Shaping a helical minibinder against a TRAM domain protein

The surface this binder covers is a patch of strands and loops with a short stretch of helix at its edge. It offers some exposed hydrophobic side chains, a few backbone groups open to hydrogen bonding, and several charges. It belongs to a TRAM domain-containing protein from Natrialbaceae, of which the sequence here may be just one domain.

Target: MTELTIPRDAGTEEASALVKEHVAVGDKVEIREADRTGGDDVAMTGEVTGIEPGYLELDGQSPKNGSPRYDEIRTVTRVDAETGGH

Starting binder, 87 residues: SPPPSYEAEYKKNMEEYAFEYAKGVGLEEELKKLYEEFLKEFDALVKELEESGGSEELYEKLEDLYMKYRSKIVAMILKAKKELARQ

Folding the sequences together gives this model.
Amino acid sequence: MTELTIPRDAGTEEASALVKEHVAVGDKVEIREADRTGGDDVAMTGEVTGIEPGYLELDGQSPKNGSPRYDEIRTVTRVDAETGGH
Amino acid sequence: SPPPSYEAEYKKNMEEYAFEYAKGVGLEEELKKLYEEFLKEFDALVKELEESGGSEELYEKLEDLYMKYRSKIVAMILKAKKELARQ
Repeated sequence: MTELTIPRDAGTEEASALVKEHVAVGDKVEIREADRTGGDDVAMTGEVTGIEPGYLELDGQSPKNGSPRYDEIRTVTRVDAETGGH
Repeated sequence: SPPPSYEAEYKKNMEEYAFEYAKGVGLEEELKKLYEEFLKEFDALVKELEESGGSEELYEKLEDLYMKYRSKIVAMILKAKKELARQ
């Protein structure tokens, strides 16, 4: 399964442990963050360039600018492992 | 001053880059050697911190050392993955 769903009540330590088991440096991923108002999830994509204690670094970006914190992540989907035969 | 577990956190994170996040790229021996080099330099800085009672400069050096080795390991992993994908 290429999609990881993080429990909504998971803390940063639990969320980080789950993410660390599912991704590696260099994976392309789609991240969905839960909208607290019940709307659609926000999605972002990027290459994993860092797996830090508090956040997943995408494309070398800071946590303020496109690298999600673990406590904000609902799903992580690896996309480069599933590139279709075209 | 850093929290009591800063030493363990830096080491664990570097270990994960060298051994967990790089699985399957064929760099196991090179990354093990880099991790061992990091540990030697890191332990020397921690000893200096403990002997001096700590300083902002030494904490900055620890962060710089961590980022130096992390950056090198990440660059190696990314390069190896690109080379594997180009075959």

All structures and all gains or losses described here are computational estimates, not measurements.

The binder meets the target with helices 1 and 3. At the start, helix 1 runs past the target's K20, V25 and the stretch from G50 to P53, while helix 3 reaches the target's V25, D27, T49, E52 and E57. Each step mutates the best design so far, the incumbent, and is judged against it.

Step 1 is N13->W/Y21->L, and for this variant the predicted affinity declines sharply. Both positions are on helix 1, where N13 rests against the target's P53 and Y21 against its K20, V25 and I51. The variant cannot be placed reliably on the target. Tryptophan may crowd the proline, or leucine may fall short of the surface the tyrosine covers.

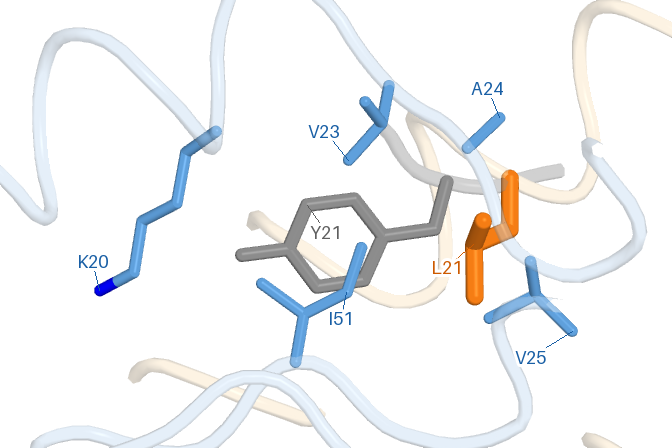
Y21->L overlaid on the incumbent's pose near target K20, V25 and I51, with the old side chain gray, the new one orange and target residues blue. Throughout, dashed lines are the polar contacts of just the one model drawn; the text counts only contacts that most of the models share.

Step 2 brings V25->L/I77->M, and modelled affinity improves. The binder's own position 25 lies in a loop and makes no steady target contact as either residue. On helix 3, M77 leans on the target's V25 as I77 does, and its flexible, unbranched chain may fit there more easily. Elsewhere, binder Y66 gains packing against target E52, while binder Y17 loses touch with target V25. Neither mutation can claim the gain alone, and both are carried forward.

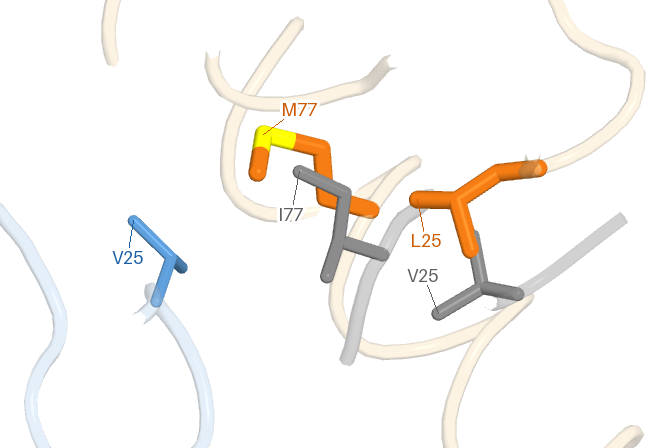
Binder mutations I77->M and V25->L, with the target's V25.

The short version for step 3, Y21->W: better predicted binding. In the incumbent, Y21 now packs only against the target's I51, whereas tryptophan reaches both I51 and K20. Its broader ring plausibly spans the isoleucine and the hydrocarbon stem of the lysine. Binder N13 also gains a hydrogen bond to the target's I51 backbone, though Y17 loses its packing on target G50. W21 stays.

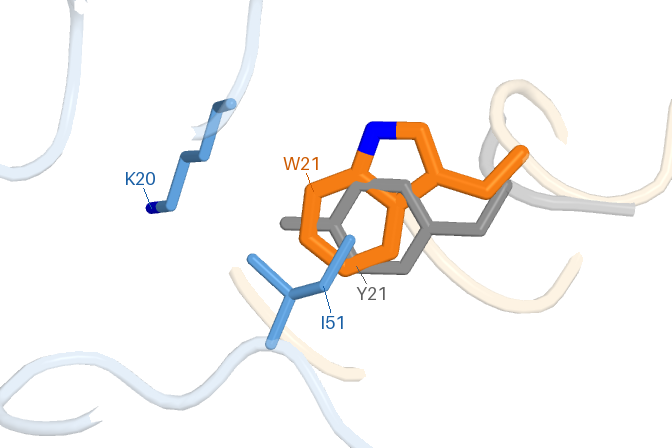
Y21->W beside target K20 and I51.

With M67->A/K81->E in step 4, the binder is predicted to fall far behind the incumbent. On helix 3, M67 has no steady target contact, while K81 hydrogen bonds to the backbone of target V25. The variant docks differently, with A67 against the target's Y55, S62 and P63, and E81 making no lasting contact. Glutamate cannot donate the lysine's hydrogen bond and may be repelled by target D27, although removing the methionine could also contribute.

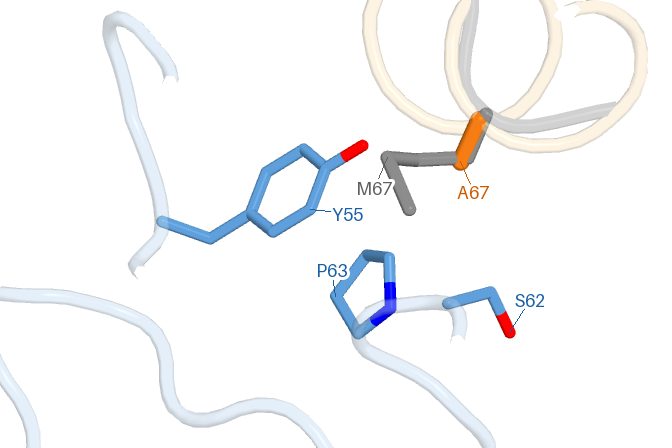
M67->A near target Y55, S62 and P63, with the old binder overlaid on the new pose.

For the Y66->N/R70->N variant in step 5, computed affinity drops steeply. These helix 3 residues face the target's acidic spot: Y66 hydrogen bonds to E52 and lies against it, and R70 forms salt bridges with E52 and E57. No dependable binding mode emerges. Asparagine is polar, but it is short and uncharged, so it probably replaces neither the reach nor the attraction.

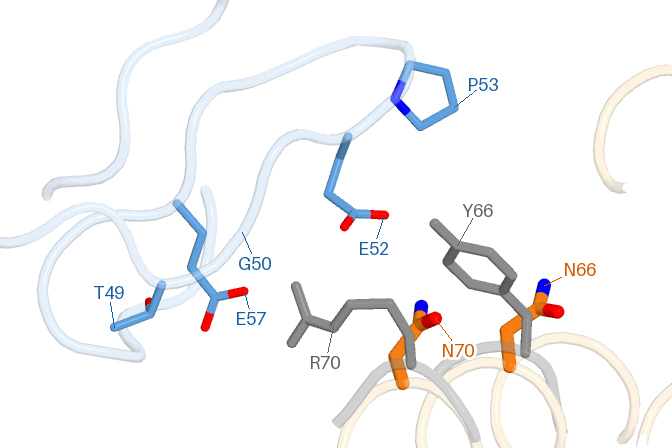
Y66->N and R70->N overlaid on the incumbent's pose near target E52 and E57.

Step 6 tries Y17->E/V74->W, and predicted affinity is much worse. Y17, on helix 1, hydrogen bonds to the target's E52 and I51 backbone, and V74, on helix 3, sits against target T49. The variant finds no clear placement. Glutamate would put a negative charge near E52, and tryptophan would add considerable bulk at T49. Either could be responsible.

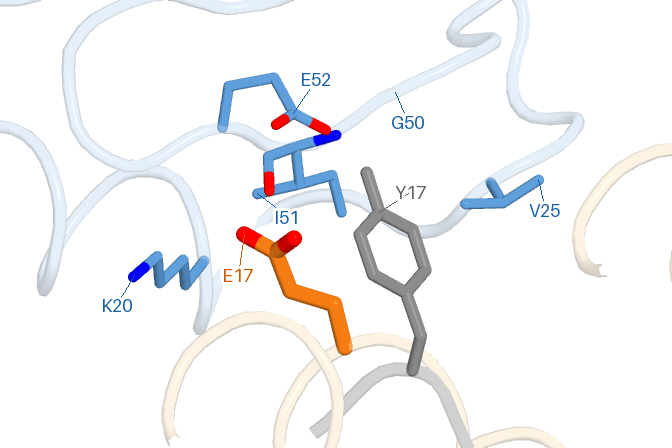
Y17->E overlaid on the incumbent's pose near target G50, I51 and E52.

The short version for step 7, V74->I: much worse modelled binding. Valine packs against the target's T49, but isoleucine only grazes V25, T49 and G50. The mutation adds a single carbon and keeps the same hydrophobic character. That suggests a tight fit, where even a little extra volume may hold the helix away from the strand.

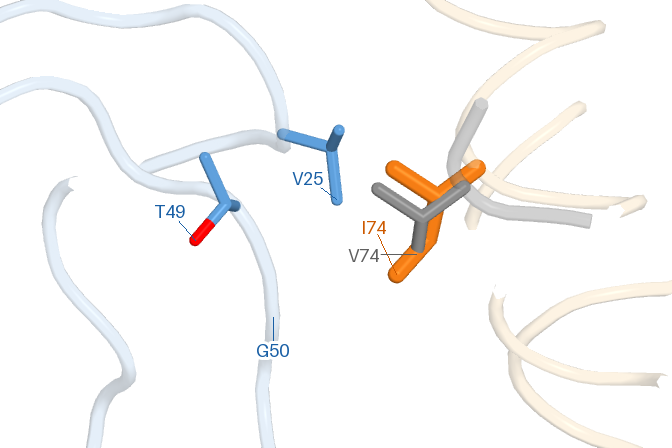
V74->I beside target V25, T49 and G50.

Step 8 tests Y66->H/V74->W, which is expected to underperform the incumbent by a wide margin. The model gives no trustworthy complex. Histidine keeps a ring but may be too short for the tyrosine's hydrogen bond to target E52. Since isoleucine already seems too large at 74, tryptophan against target T49 could explain the loss by itself.

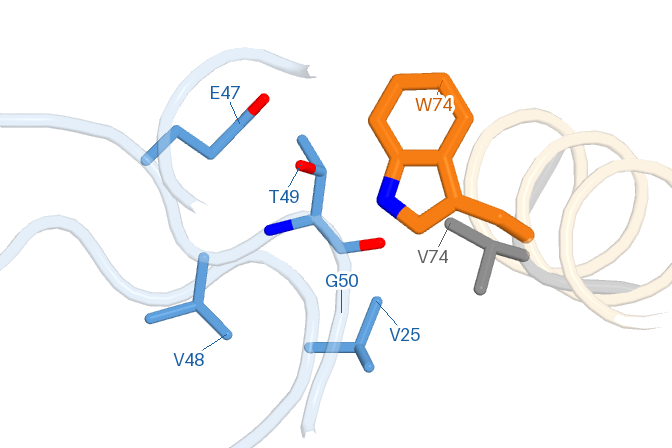
V74->W overlaid on the incumbent's pose near target V25, T49 and G50.

For step 9, R70->K/K81->E, predicted affinity falls heavily. Lysine keeps the positive charge that R70 presents to target E52 and E57, while glutamate reverses the charge at 81 and removes the donor to the target's V25 backbone. The binder's position becomes uncertain. K81->E is shared with step 4, which makes it the stronger suspect.

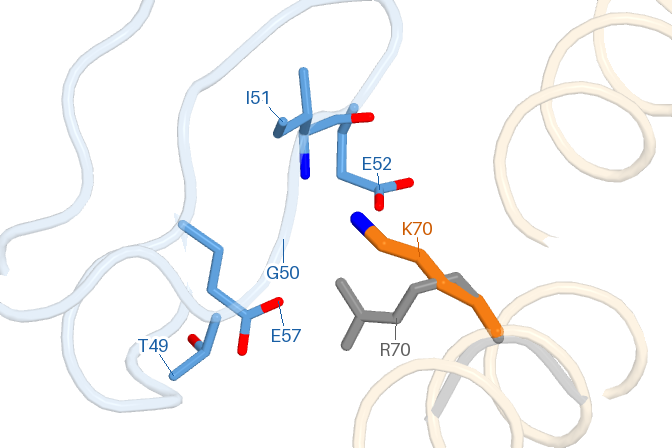
R70->K overlaid on the incumbent's pose near target E52 and E57.

Step 10 pairs E9->Q/R70->K, and computed affinity improves. On helix 1, Q9 packs against target P53 just as E9 does. K70 keeps the salt bridge to target E57 but not the one to E52, so the contacts do not explain the gain. Shedding a negative charge may help against an acidic target, though E9->Q is not tested alone. Lysine is evidently tolerated at 70 here, which points further toward K81->E in step 9. Both mutations join the incumbent.

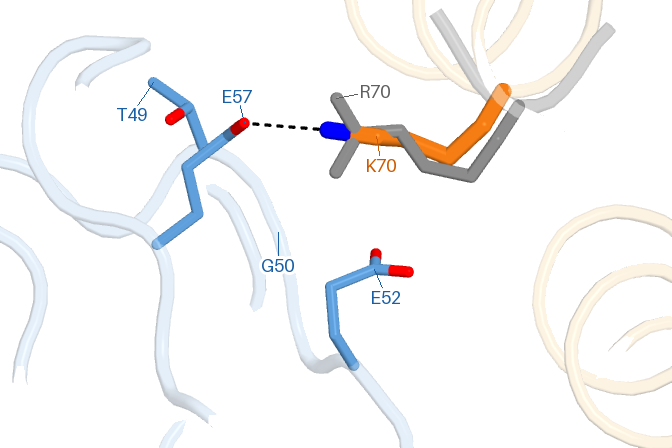
R70->K beside target T49, G50, E52 and E57.

The short version for step 11, N13->L/V74->Q: binding is predicted to be far weaker. N13 touches target P53 and hydrogen bonds to the I51 backbone, which a leucine side chain cannot do. Glutamine brings a longer, polar chain to the valine's place against target T49. The variant has no convincing docked arrangement, and either change could be the cause.

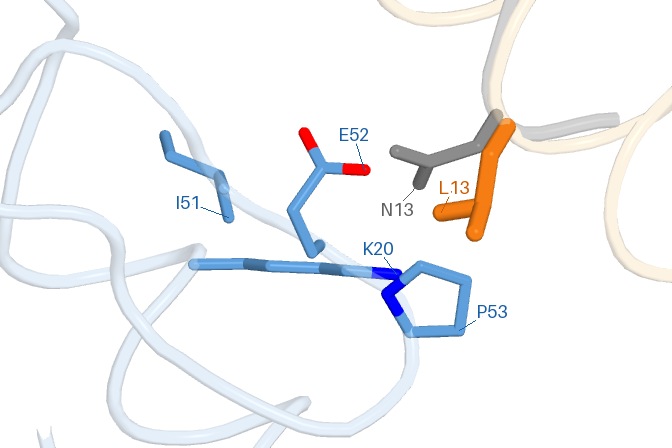
N13->L overlaid on the incumbent's pose near target I51, E52 and P53.

In step 12, Y66->E/K70->Y is predicted to trail the incumbent badly. The placement is again unreliable. Glutamate replaces a hydrogen bond partner of target E52 with a like charge, and tyrosine gives up the salt bridge to E57. Together they probably make helix 3 a poor electrostatic match for this spot.

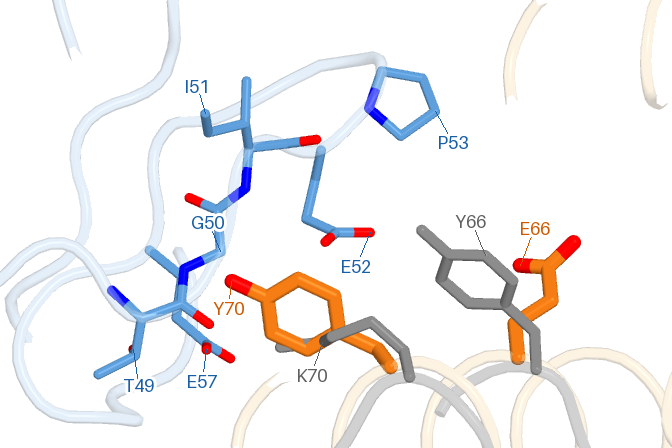
Y66->E and K70->Y overlaid on the incumbent's pose near target E52 and E57.

For the Y17->H/Y66->R variant in step 13, modelled affinity declines greatly. This removes both tyrosines that hydrogen bond to target E52, along with Y17's link to the I51 backbone, and the model cannot settle on a complex. Histidine and arginine can both donate hydrogen bonds, so the tyrosines' length and ring shape may matter as much as their polarity.

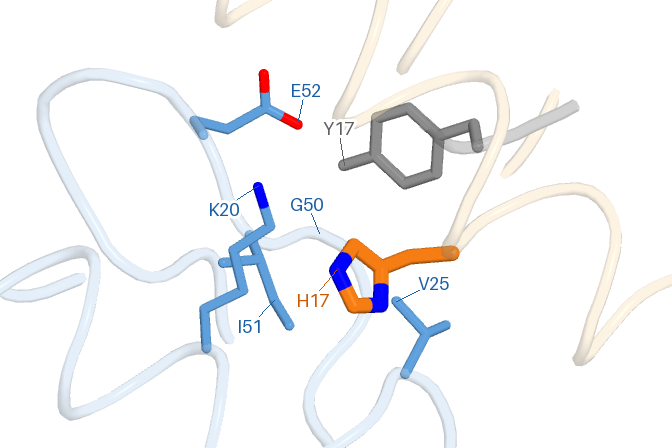
Y17->H beside target G50, I51 and E52.

Step 14 makes Y66->R/L78->R, and predicted affinity worsens markedly. L78, on helix 3, packs against the target's V25, where a charged arginine is a poor substitute. Arginine at 66 could in principle pair with target E52, but no credible pose appears. Extra positive charge does not seem to make up for the lost packing.

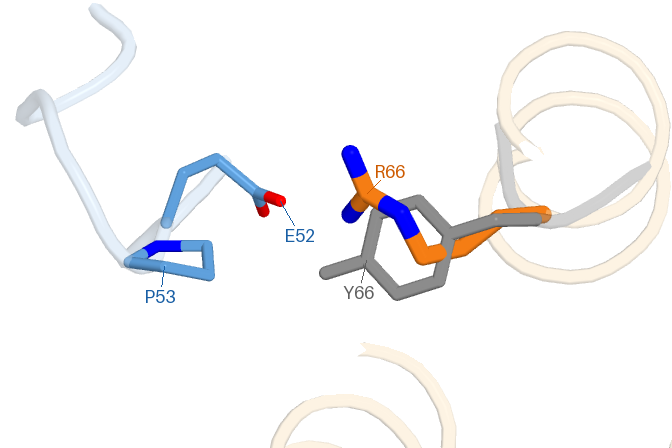
Y66->R overlaid on the incumbent's pose near target E52 and P53.

The short version for step 15, Q9->W/M77->F: a large predicted loss of binding. Tryptophan only brushes target P53, where glutamine packs against it. Phenylalanine still contacts target V25, as methionine does. The rigid rings may fit less well than the flexible chains, but the contacts do not show which mutation costs more.

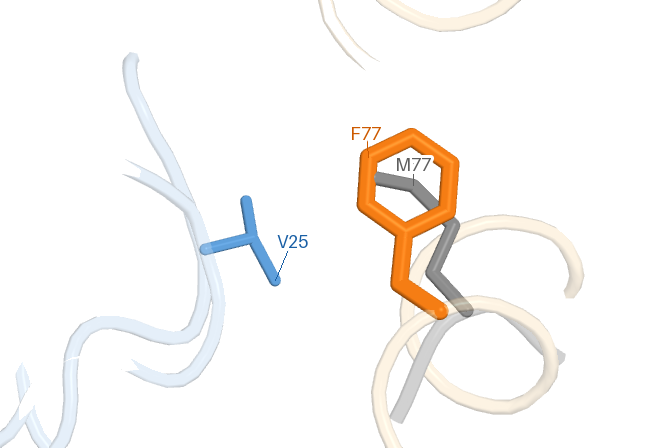
M77->F beside target V25.

Step 16 combines V74->L/M77->F, and the binder is predicted to do far worse than the incumbent. Both mutations enlarge hydrophobic residues on helix 3, facing target T49 and V25 respectively, and the variant has no well-defined pose. Leucine fits the pattern of larger residues faring poorly at 74, though phenylalanine may share the blame.

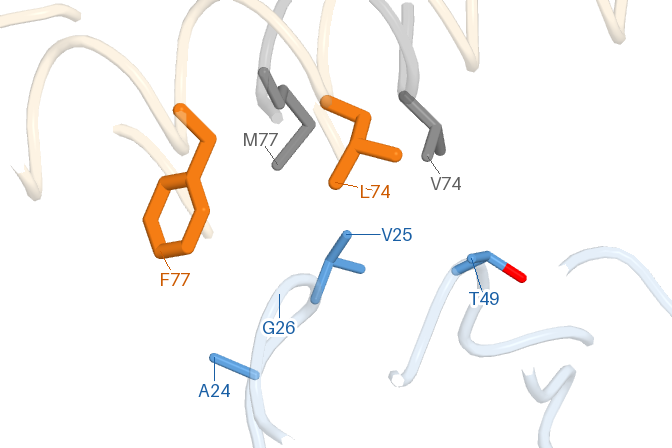
V74->L and M77->F overlaid on the incumbent's pose near target V25 and T49.

The best design overall is the incumbent from step 10, carrying E9->Q/Y21->W/V25->L/R70->K/I77->M. It is predicted to bind far better than the starting design, and its interface is modelled with confidence.

Final binder: SPPPSYEAQYKKNMEEYAFEWAKGLGLEEELKKLYEEFLKEFDALVKELEESGGSEELYEKLEDLYMKYKSKIVAMMLKAKKELARQ

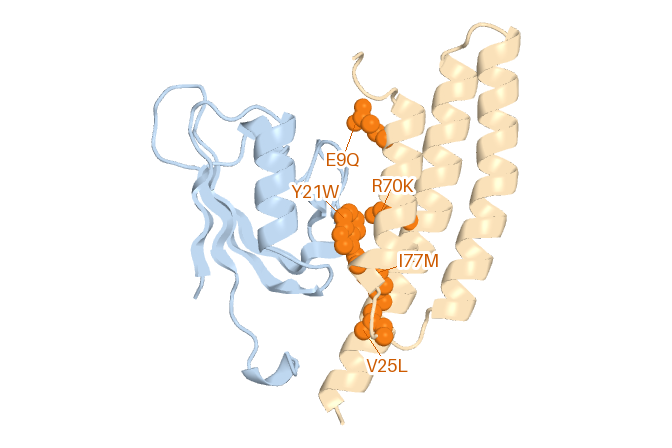
The whole final complex, with the target pale blue, the binder pale orange and side chains that differ from the start as orange spheres.

On helix 1, the predictions favor a broad aromatic at 21, with tryptophan covering the target's K20 and I51. They favor N13 and Y17 as hydrogen bond partners for the target's I51 backbone, and glutamine at 9 against its P53. The target's acidic spot appears to want tyrosines at binder positions 17 and 66 for E52, and a positive side chain at 70 for E57. Further along helix 3, the preferred set is a small valine at 74 against target T49, methionine and leucine at 77 and 78 against target V25, and lysine at 81 for that valine's backbone.

The predictions argue against anything larger than valine at 74, acidic residues at 17, 66 or 81, arginine at 78, and large rings at 9, 13 or 77. The single mutations give the firmest lessons: added size is predicted to help at 21 and to hurt at 74. The rest comes from paired mutations and is less certain.